The target was 2,3-bisphosphoglycerate-dependent phosphoglycerate mutase.

Target sequence: MPILVIVRHGQSEWNLKNLFTGWSDVELTPTGEHEAEYAGIVLRPYHFDIAFTSVLKRAIHTLSIILNQTGATIPIIENEALNERNYGDLQGLNKAEVGEKYGAQQLIAWRRSYTEVPPGGESLENTCQRVIPYYQEKIEPELKDGRNVLIVAHGNSLRALMMHLEKISPEDIAHVDLATGAPRLYEFSSKLDLNSVSYIKLPETPLDVSTLL

Starting minibinder: MKTEKQKKYIKLAREYLKSIGQDHDDLGQVATKAVILSMTDEEFKKYFGEDNPLRKEYLEFLEKRK

The two are predicted to dock like this:
């Protein structure tokens, strides 16, 4: 019964400054490192055979912290297909200032819409067109072979994968959020039918990420 | 419908993220922060260890709010 776990990287430096990040290769903040540590603590009871991540430092570093926490020594495959959505000309710009300059509705469209393309960048649809084929060609075969897979990547690239795995429509994806450092577990049958999807929670903690989203 | 406890820690997490210049409108960051902020000292020490600097950071934030 293979499992897939996805983890959104922890807070990064440009998250700290409320900037559009995309393909800008910024580091985790100390808070982001603690979020990665949280994910690793949550994942201690689980066994993984292979991990996939993007080529961006914040995702790679999050994965490294998780694997140190679990004690795993497994193959790690890095690929730009799992990179964050490219925000093009918006990268490095302050989100609030973009909202003031272009209007709140345009900001929402660039941040949340399935099809809206920032100048020189990608829509979520464009992101799906690179993430989903990579998953099907390189990641899904590991699951078909009965291997447990860990993916550490980004908010929009993982939302693209969630659309595929959970059959979320373009209309509905605008309202889906993915918590930083909170592992999302997919359990499959041997035929790769999806049996369950859940956030993994620490026992005896007072709040659960799934109830906050 | 969120409980009063859930609403309390969501609000606290947004205020914390705002106080450190983070994207407090990103519900994904807010949710994870709310969970960690809701931990008792015992729970935090169990999972993150005794001298984790994250705990000091949170306590300083809470003290400033008094």
């Amino acid at each position: 019964m293979p499992i897939l776990v996805i983890v959104r990287h922890g807070q990064s430096e440009w998250n700290l400054k409320n900037l559009f990040t995309g393909w800008s290769d910024v580091e985790l903040t100390p808070t982001g490192e603690h979020e990665a540590e949280y994910a690793g603590i949550v994942l201690r009871p689980y066994h993984f055979d292979i991990a996939f991540t993007s080529v961006l430092k914040r995702a790679i570093h999050t994965l490294s912290i998780i694997l140190n926490q679990t004690g795993a020594t497994i193959p790690i495959i890095e690929n730009e297909a799992l990179n964050e959505r490219n925000y093009g000309d918006l990268q490095g710009l302050n989100k609030a200032e973009v909202g003031e300059k272009y209007g709140a509705q345009q900001l929402i469209a660039w941040r949340r819409s399935y099809t809206e393309v920032p100048p020189g960048g990608e829509s979520l649809e464009n992101t799906c067109q690179r993430v989903i084929p990579y998953y099907q060609e390189k990641i899904e075969p590991e699951l078909k072979d009965g291997r447990n897979v860990l993916i550490v990547a980004h908010g929009n690239s993982l939302r693209a994968l969630m659309m595929h795995l959970e059959k979320i429509s373009p209309e509905d994806i605008a309202h889906v959020d993915l918590a930083t450092g909170a592992p999302r577990l997919y359990e499959f049958s041997s035929k790769l039918d999806l049996n369950s999807v859940s956030y993994i929670k620490l026992p005896e903690t007072p709040l659960d990420v799934s109830t906050l989203l | 419908m969120k409980t009063e406890k859930q609403k309390k820690y969501i609000k606290l997490a947004r205020e914390y993220l705002k106080s450190i210049g983070q994207d407090h409108d990103d519900l994904g960051q807010v949710a994870t922060k709310a969970v960690i902020l809701s931990m008792t000292d015992e729970e935090f020490k169990k999972y993150f260890g005794e001298d984790n600097p994250l705990r000091k950071e949170y306590l300083e934030f809470l003290e400033k709010r008094k």

All structures and changes in binding described here were computed, not measured.

The triple swap L27→H/K33→S/A34→M was predicted to reduce affinity relative to the parent, meaning the best design so far, here the starting one. In the binder's second helix, L27 had packed against target D177 and L213, while K33 and A34 only grazed the surface. The variant could not be placed reliably on the target, and no one swap could be blamed.

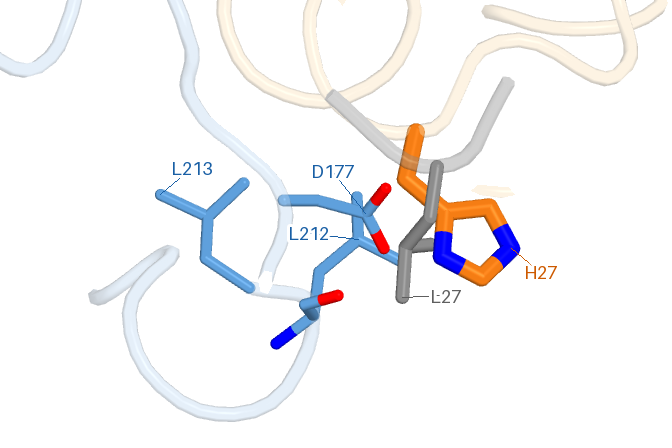
L27→H near target D177, L212 and L213, with the old side chain gray, the new one orange and target residues blue. Only one of the repeated predictions is pictured each time, with dashes for its possible hydrogen bonds; some don't hold up in repeat predictions, and the text doesn't count them.

For the L27→A variant, predicted binding was about the same as the parent's. Alanine still touched target D177 but no longer reached L213, and losses elsewhere included the backbone hydrogen bond from binder G28 to target T180. The full leucine side chain therefore seemed dispensable, although the swap was not kept.

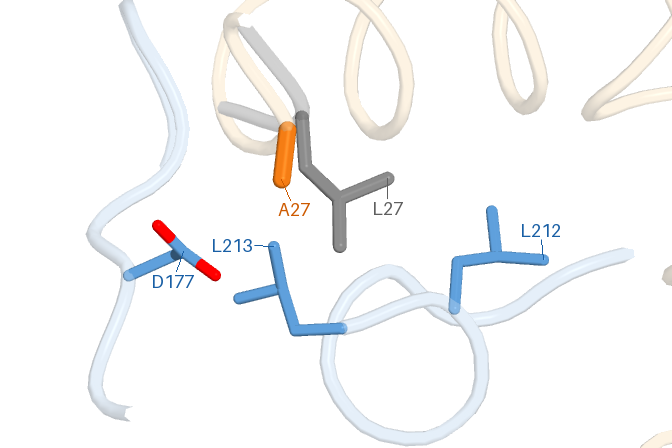
L27→A beside target D177, L212 and L213.

By the model's reckoning, the Y47→F variant was about as good a binder as the parent. Removing the hydroxyl from this third-helix residue cost a hydrogen bond to the backbone of target P203, but the ring stayed against I41 and L202 and also met T205. The ring's packing probably mattered more than the hydroxyl. The parent retained tyrosine.

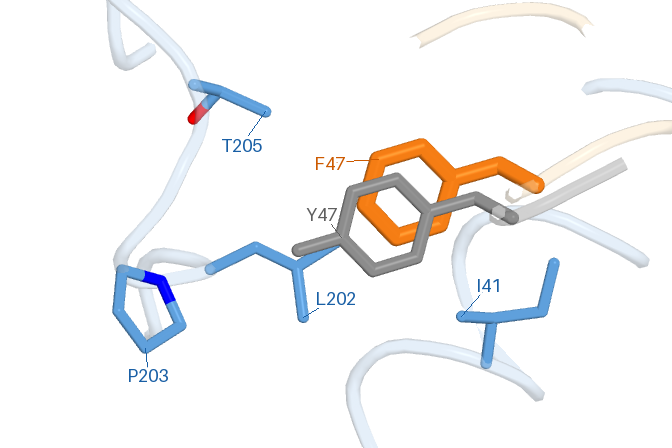
Y47→F among target I41, L202, P203 and T205.

When Q22→F/D23→R/E43→G was introduced into the parent, predicted binding declined sharply. In a binder loop, Q22 had hydrogen-bonded to target Q11, and D23 had formed salt bridges with target K95 and R111. No dependable complex emerged. Reversing the charge beside two basic residues may have caused repulsion, and glycine may have loosened the third helix, but these effects were not separated.

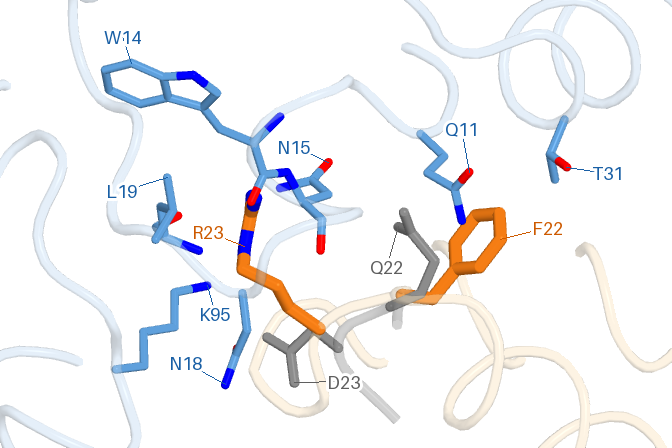
Q22→F/D23→R overlaid on the parent's pose, near target Q11, N15 and K95.

The A31→M swap was predicted to be affinity-reducing. Binder A31, in the second helix, had nestled against target L212 and L213. Methionine is also nonpolar, so a lack of room was a plausible cause, though the modelled complex was too uncertain to show it.

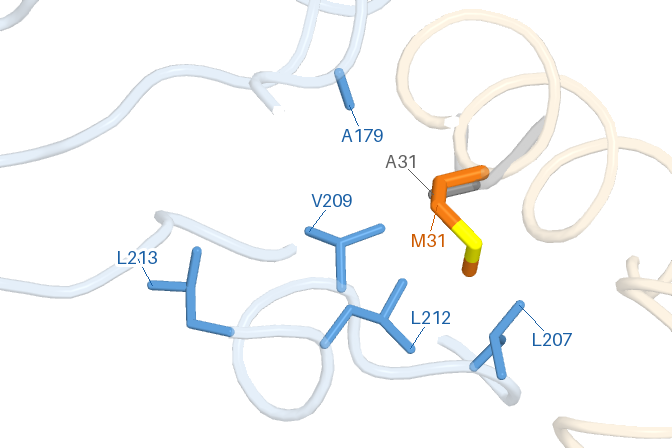
A31→M with target A179, L207, V209, L212 and L213.

For the M39→Q variant, the interface was predicted to bind worse. Binder M39, in the loop after the second helix, had only brushed target Y38, L202 and T205, and the variant had no reliable placement. Such light contacts did not explain the loss, though a polar amide may have suited these largely nonpolar neighbors poorly.

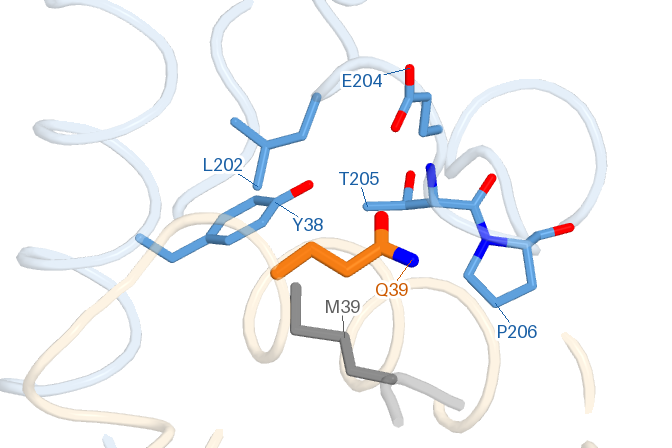
M39→Q overlaid on the parent's pose, near target Y38, L202 and T205.

The model rated the F48→L variant roughly level with the parent, which stayed unchanged. In the third helix, leucine kept the contact with target Y38 but lost I41. Elsewhere, binder G21 and Q22 gained hydrogen bonds to the target backbone, while those to target Q11 and E37 disappeared. These gains and losses may have balanced.

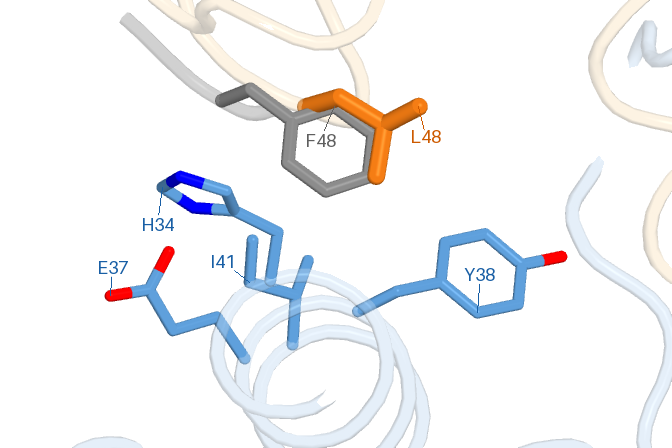
F48→L beside target H34, E37, Y38 and I41.

When M39→W was introduced, predicted binding held steady, and the swap was not carried forward. Tryptophan rested against target Y38 and L202, and binder A31 gained contact with target V209, but binder N52 lost its hydrogen bond to target E37. Taken with the glutamine result, this suggested that position 39 tolerated bulk better than polarity.

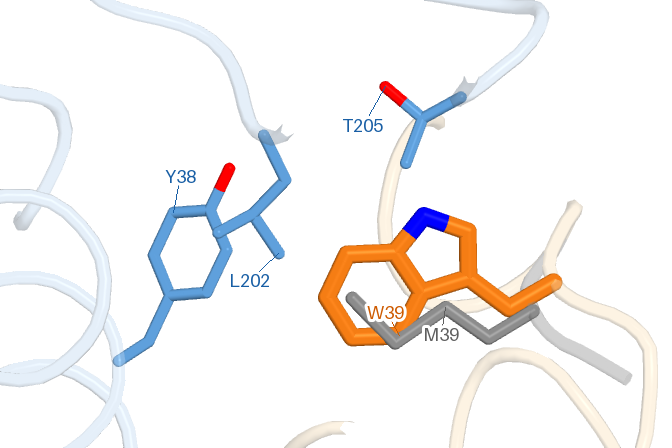
M39→W beside target Y38, L202 and T205.

The A31→D swap was predicted to be strongly affinity-reducing, and it yielded no trustworthy pose. A carboxylate in place of the methyl group facing target L212 and L213 would probably shed water without finding a compensating partner. Both results at this position pointed to a need for a small, nonpolar side chain.

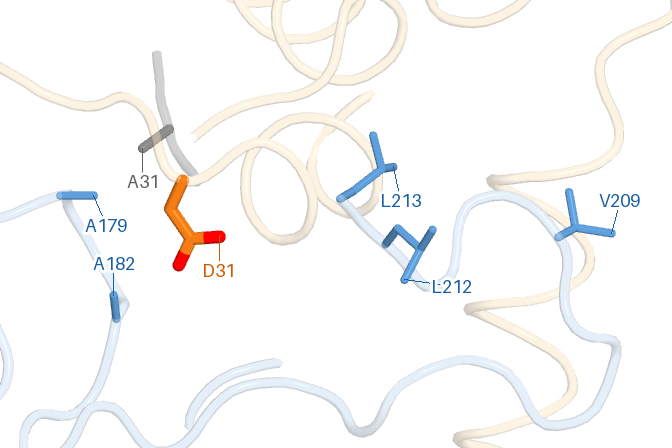
A31→D with target A179, A182, V209, L212 and L213.

For the G28→W/N52→W/E57→H variant, computed binding was worse than the parent's. Binder G28 had made a backbone-to-backbone hydrogen bond with target T180, N52 had bonded to target E37, and E57 had scarcely reached target T31. The new arrangement was uncertain. Tryptophan at 28 may have obstructed the close approach of the backbones, but the other swaps could have contributed.

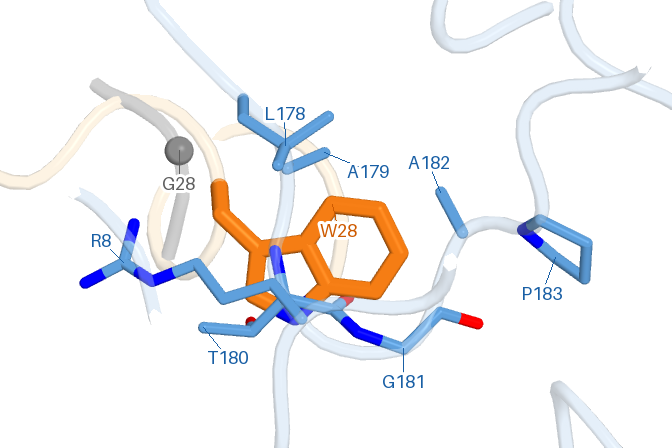
G28→W overlaid on the parent's pose, near target R8, A179, T180 and G181.

By the model's reckoning, the G28→R variant was a weaker binder than the parent. This swap isolated the second-helix glycine, and again no convincing complex resulted. A long side chain may not have fitted beside target T180, an inference that also suited tryptophan.

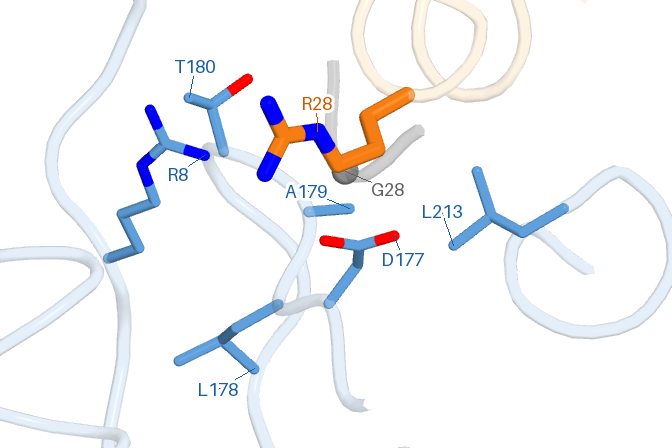
G28→R near target R8, D177, T180 and L213.

When E43→Q was introduced into the parent, predicted binding improved. In the third helix, E43 had only skimmed target E204, T205 and P206, whereas glutamine hydrogen-bonded to the backbone of E204. An amide can donate such a bond, and it also removes a negative charge beside an acidic residue. This apparently outweighed the loss of binder D23's salt bridges and of binder L27's contact with target D177. The variant became the parent.

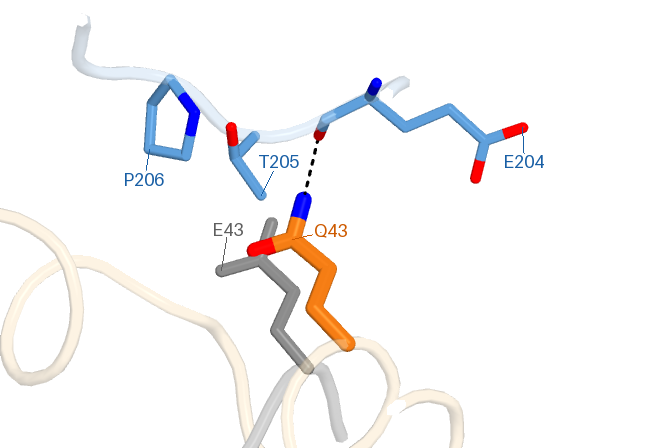
E43→Q beside target E204, T205 and P206.

The Q29→R/K33→M/N52→H combination was predicted to be strongly affinity-enhancing. In the second helix, Q29 had hardly met the target, but arginine packed against target Q11 and N15, hydrogen-bonded to N15 and made a backbone-mediated bond with Q11. Binder M33 remained peripheral, and H52 preserved the hydrogen bond to target E37. The gain came despite R29 lying near the like charge of target R8 and binder Q22 losing its bond to target Q11. The new contacts centered on R29, but no variant isolated its contribution. All three swaps passed into the new parent.

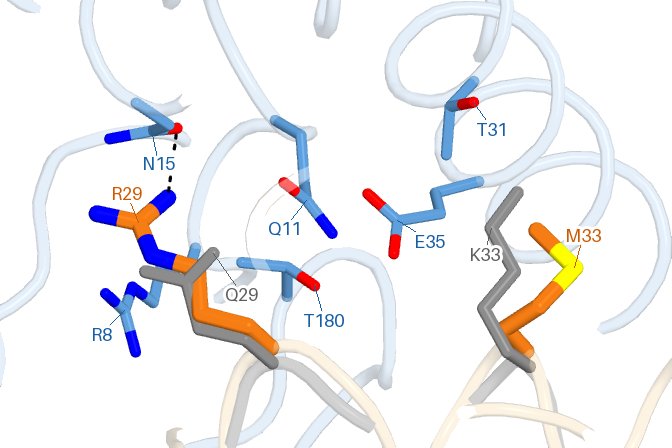
Q29→R/K33→M with target R8, Q11, N15, T31 and E35.

For the L27→K/I36→A/K46→R variant, the interface was predicted to bind far worse. Lysine at 27 touched target D177 instead of L213, alanine at 36 gave up target Y38, and arginine at 46 maintained the salt bridge to target E204. Binder T32 and V35 also lost contact with target Y38 and D208, respectively. Thinner packing along the second helix was a likely cause, which restored polar contacts at binder Q22 and D23 did not offset.

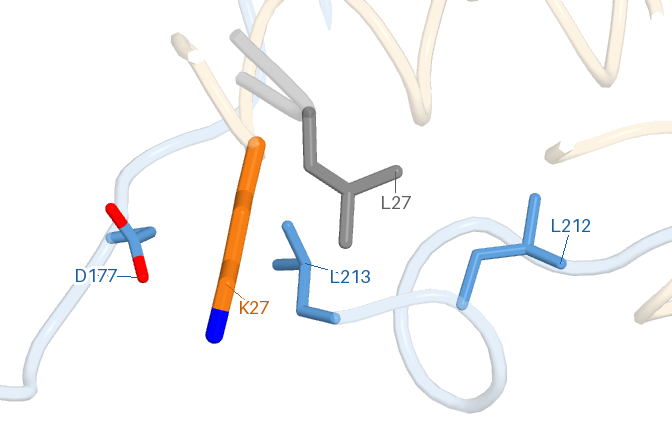
L27→K beside target D177, L212 and L213.

The model judged the K2→E/D23→P/M39→F variant a weaker binder than the parent. Near the binder's N-terminus, K2 had packed against target L212 and hydrogen-bonded to its backbone, whereas glutamate found no lasting contact. Proline at 23 traded a backbone hydrogen bond with target Q11 for packing against N15 and L16. Phenylalanine at 39 kept target Y38 and T205 and added P206. The lost hydrogen bonds may have cost more than the added packing returned.

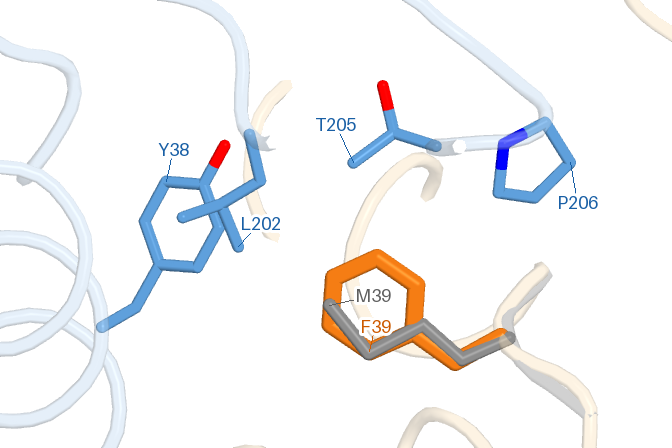
M39→F among target Y38, L202, T205 and P206.

The best design overall carried Q29→R/K33→M/E43→Q/N52→H. It had a confidently modelled interface and was predicted to bind far better than the starting minibinder.

Final sequence: MKTEKQKKYIKLAREYLKSIGQDHDDLGRVATMAVILSMTDEQFKKYFGEDHPLRKEYLEFLEKRK

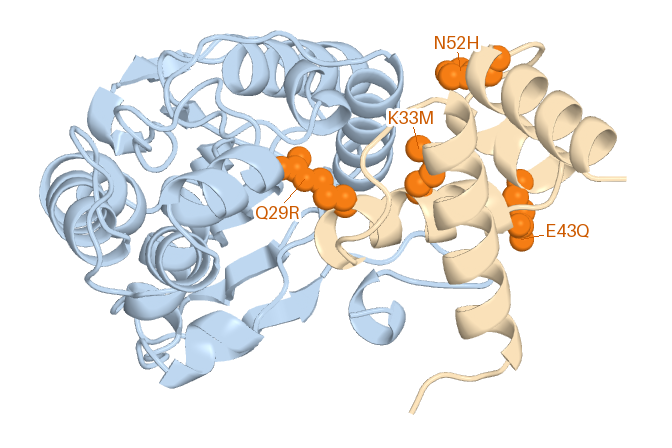
The final complex, with the target pale blue, the binder pale orange and the side chains of Q29→R/K33→M/E43→Q/N52→H as orange spheres.

Against this target, the predictions favored a closely seated second helix, with binder G28 against the backbone of target T180, a small, nonpolar A31 against target L212, and T32, V35 and I36 around target Y38. Hydrophobic binder residues at 39, 47 and 48 extended the packing over target Y38, I41 and L202, with some latitude in shape.

Around this core, they favored polar partners: binder K2 for the backbone of target L212, a neutral Q43 and a basic residue at 46 for target E204, and R29, introduced together with M33 and H52, for target Q11 and N15. They disfavored bulk at binder positions 28 and 31, a negative charge at 31 or 43, and glutamine at 39. Less certainly, because the swaps came in groups, they also weighed against trimming binder I36 or reversing the charge at 2 or 23.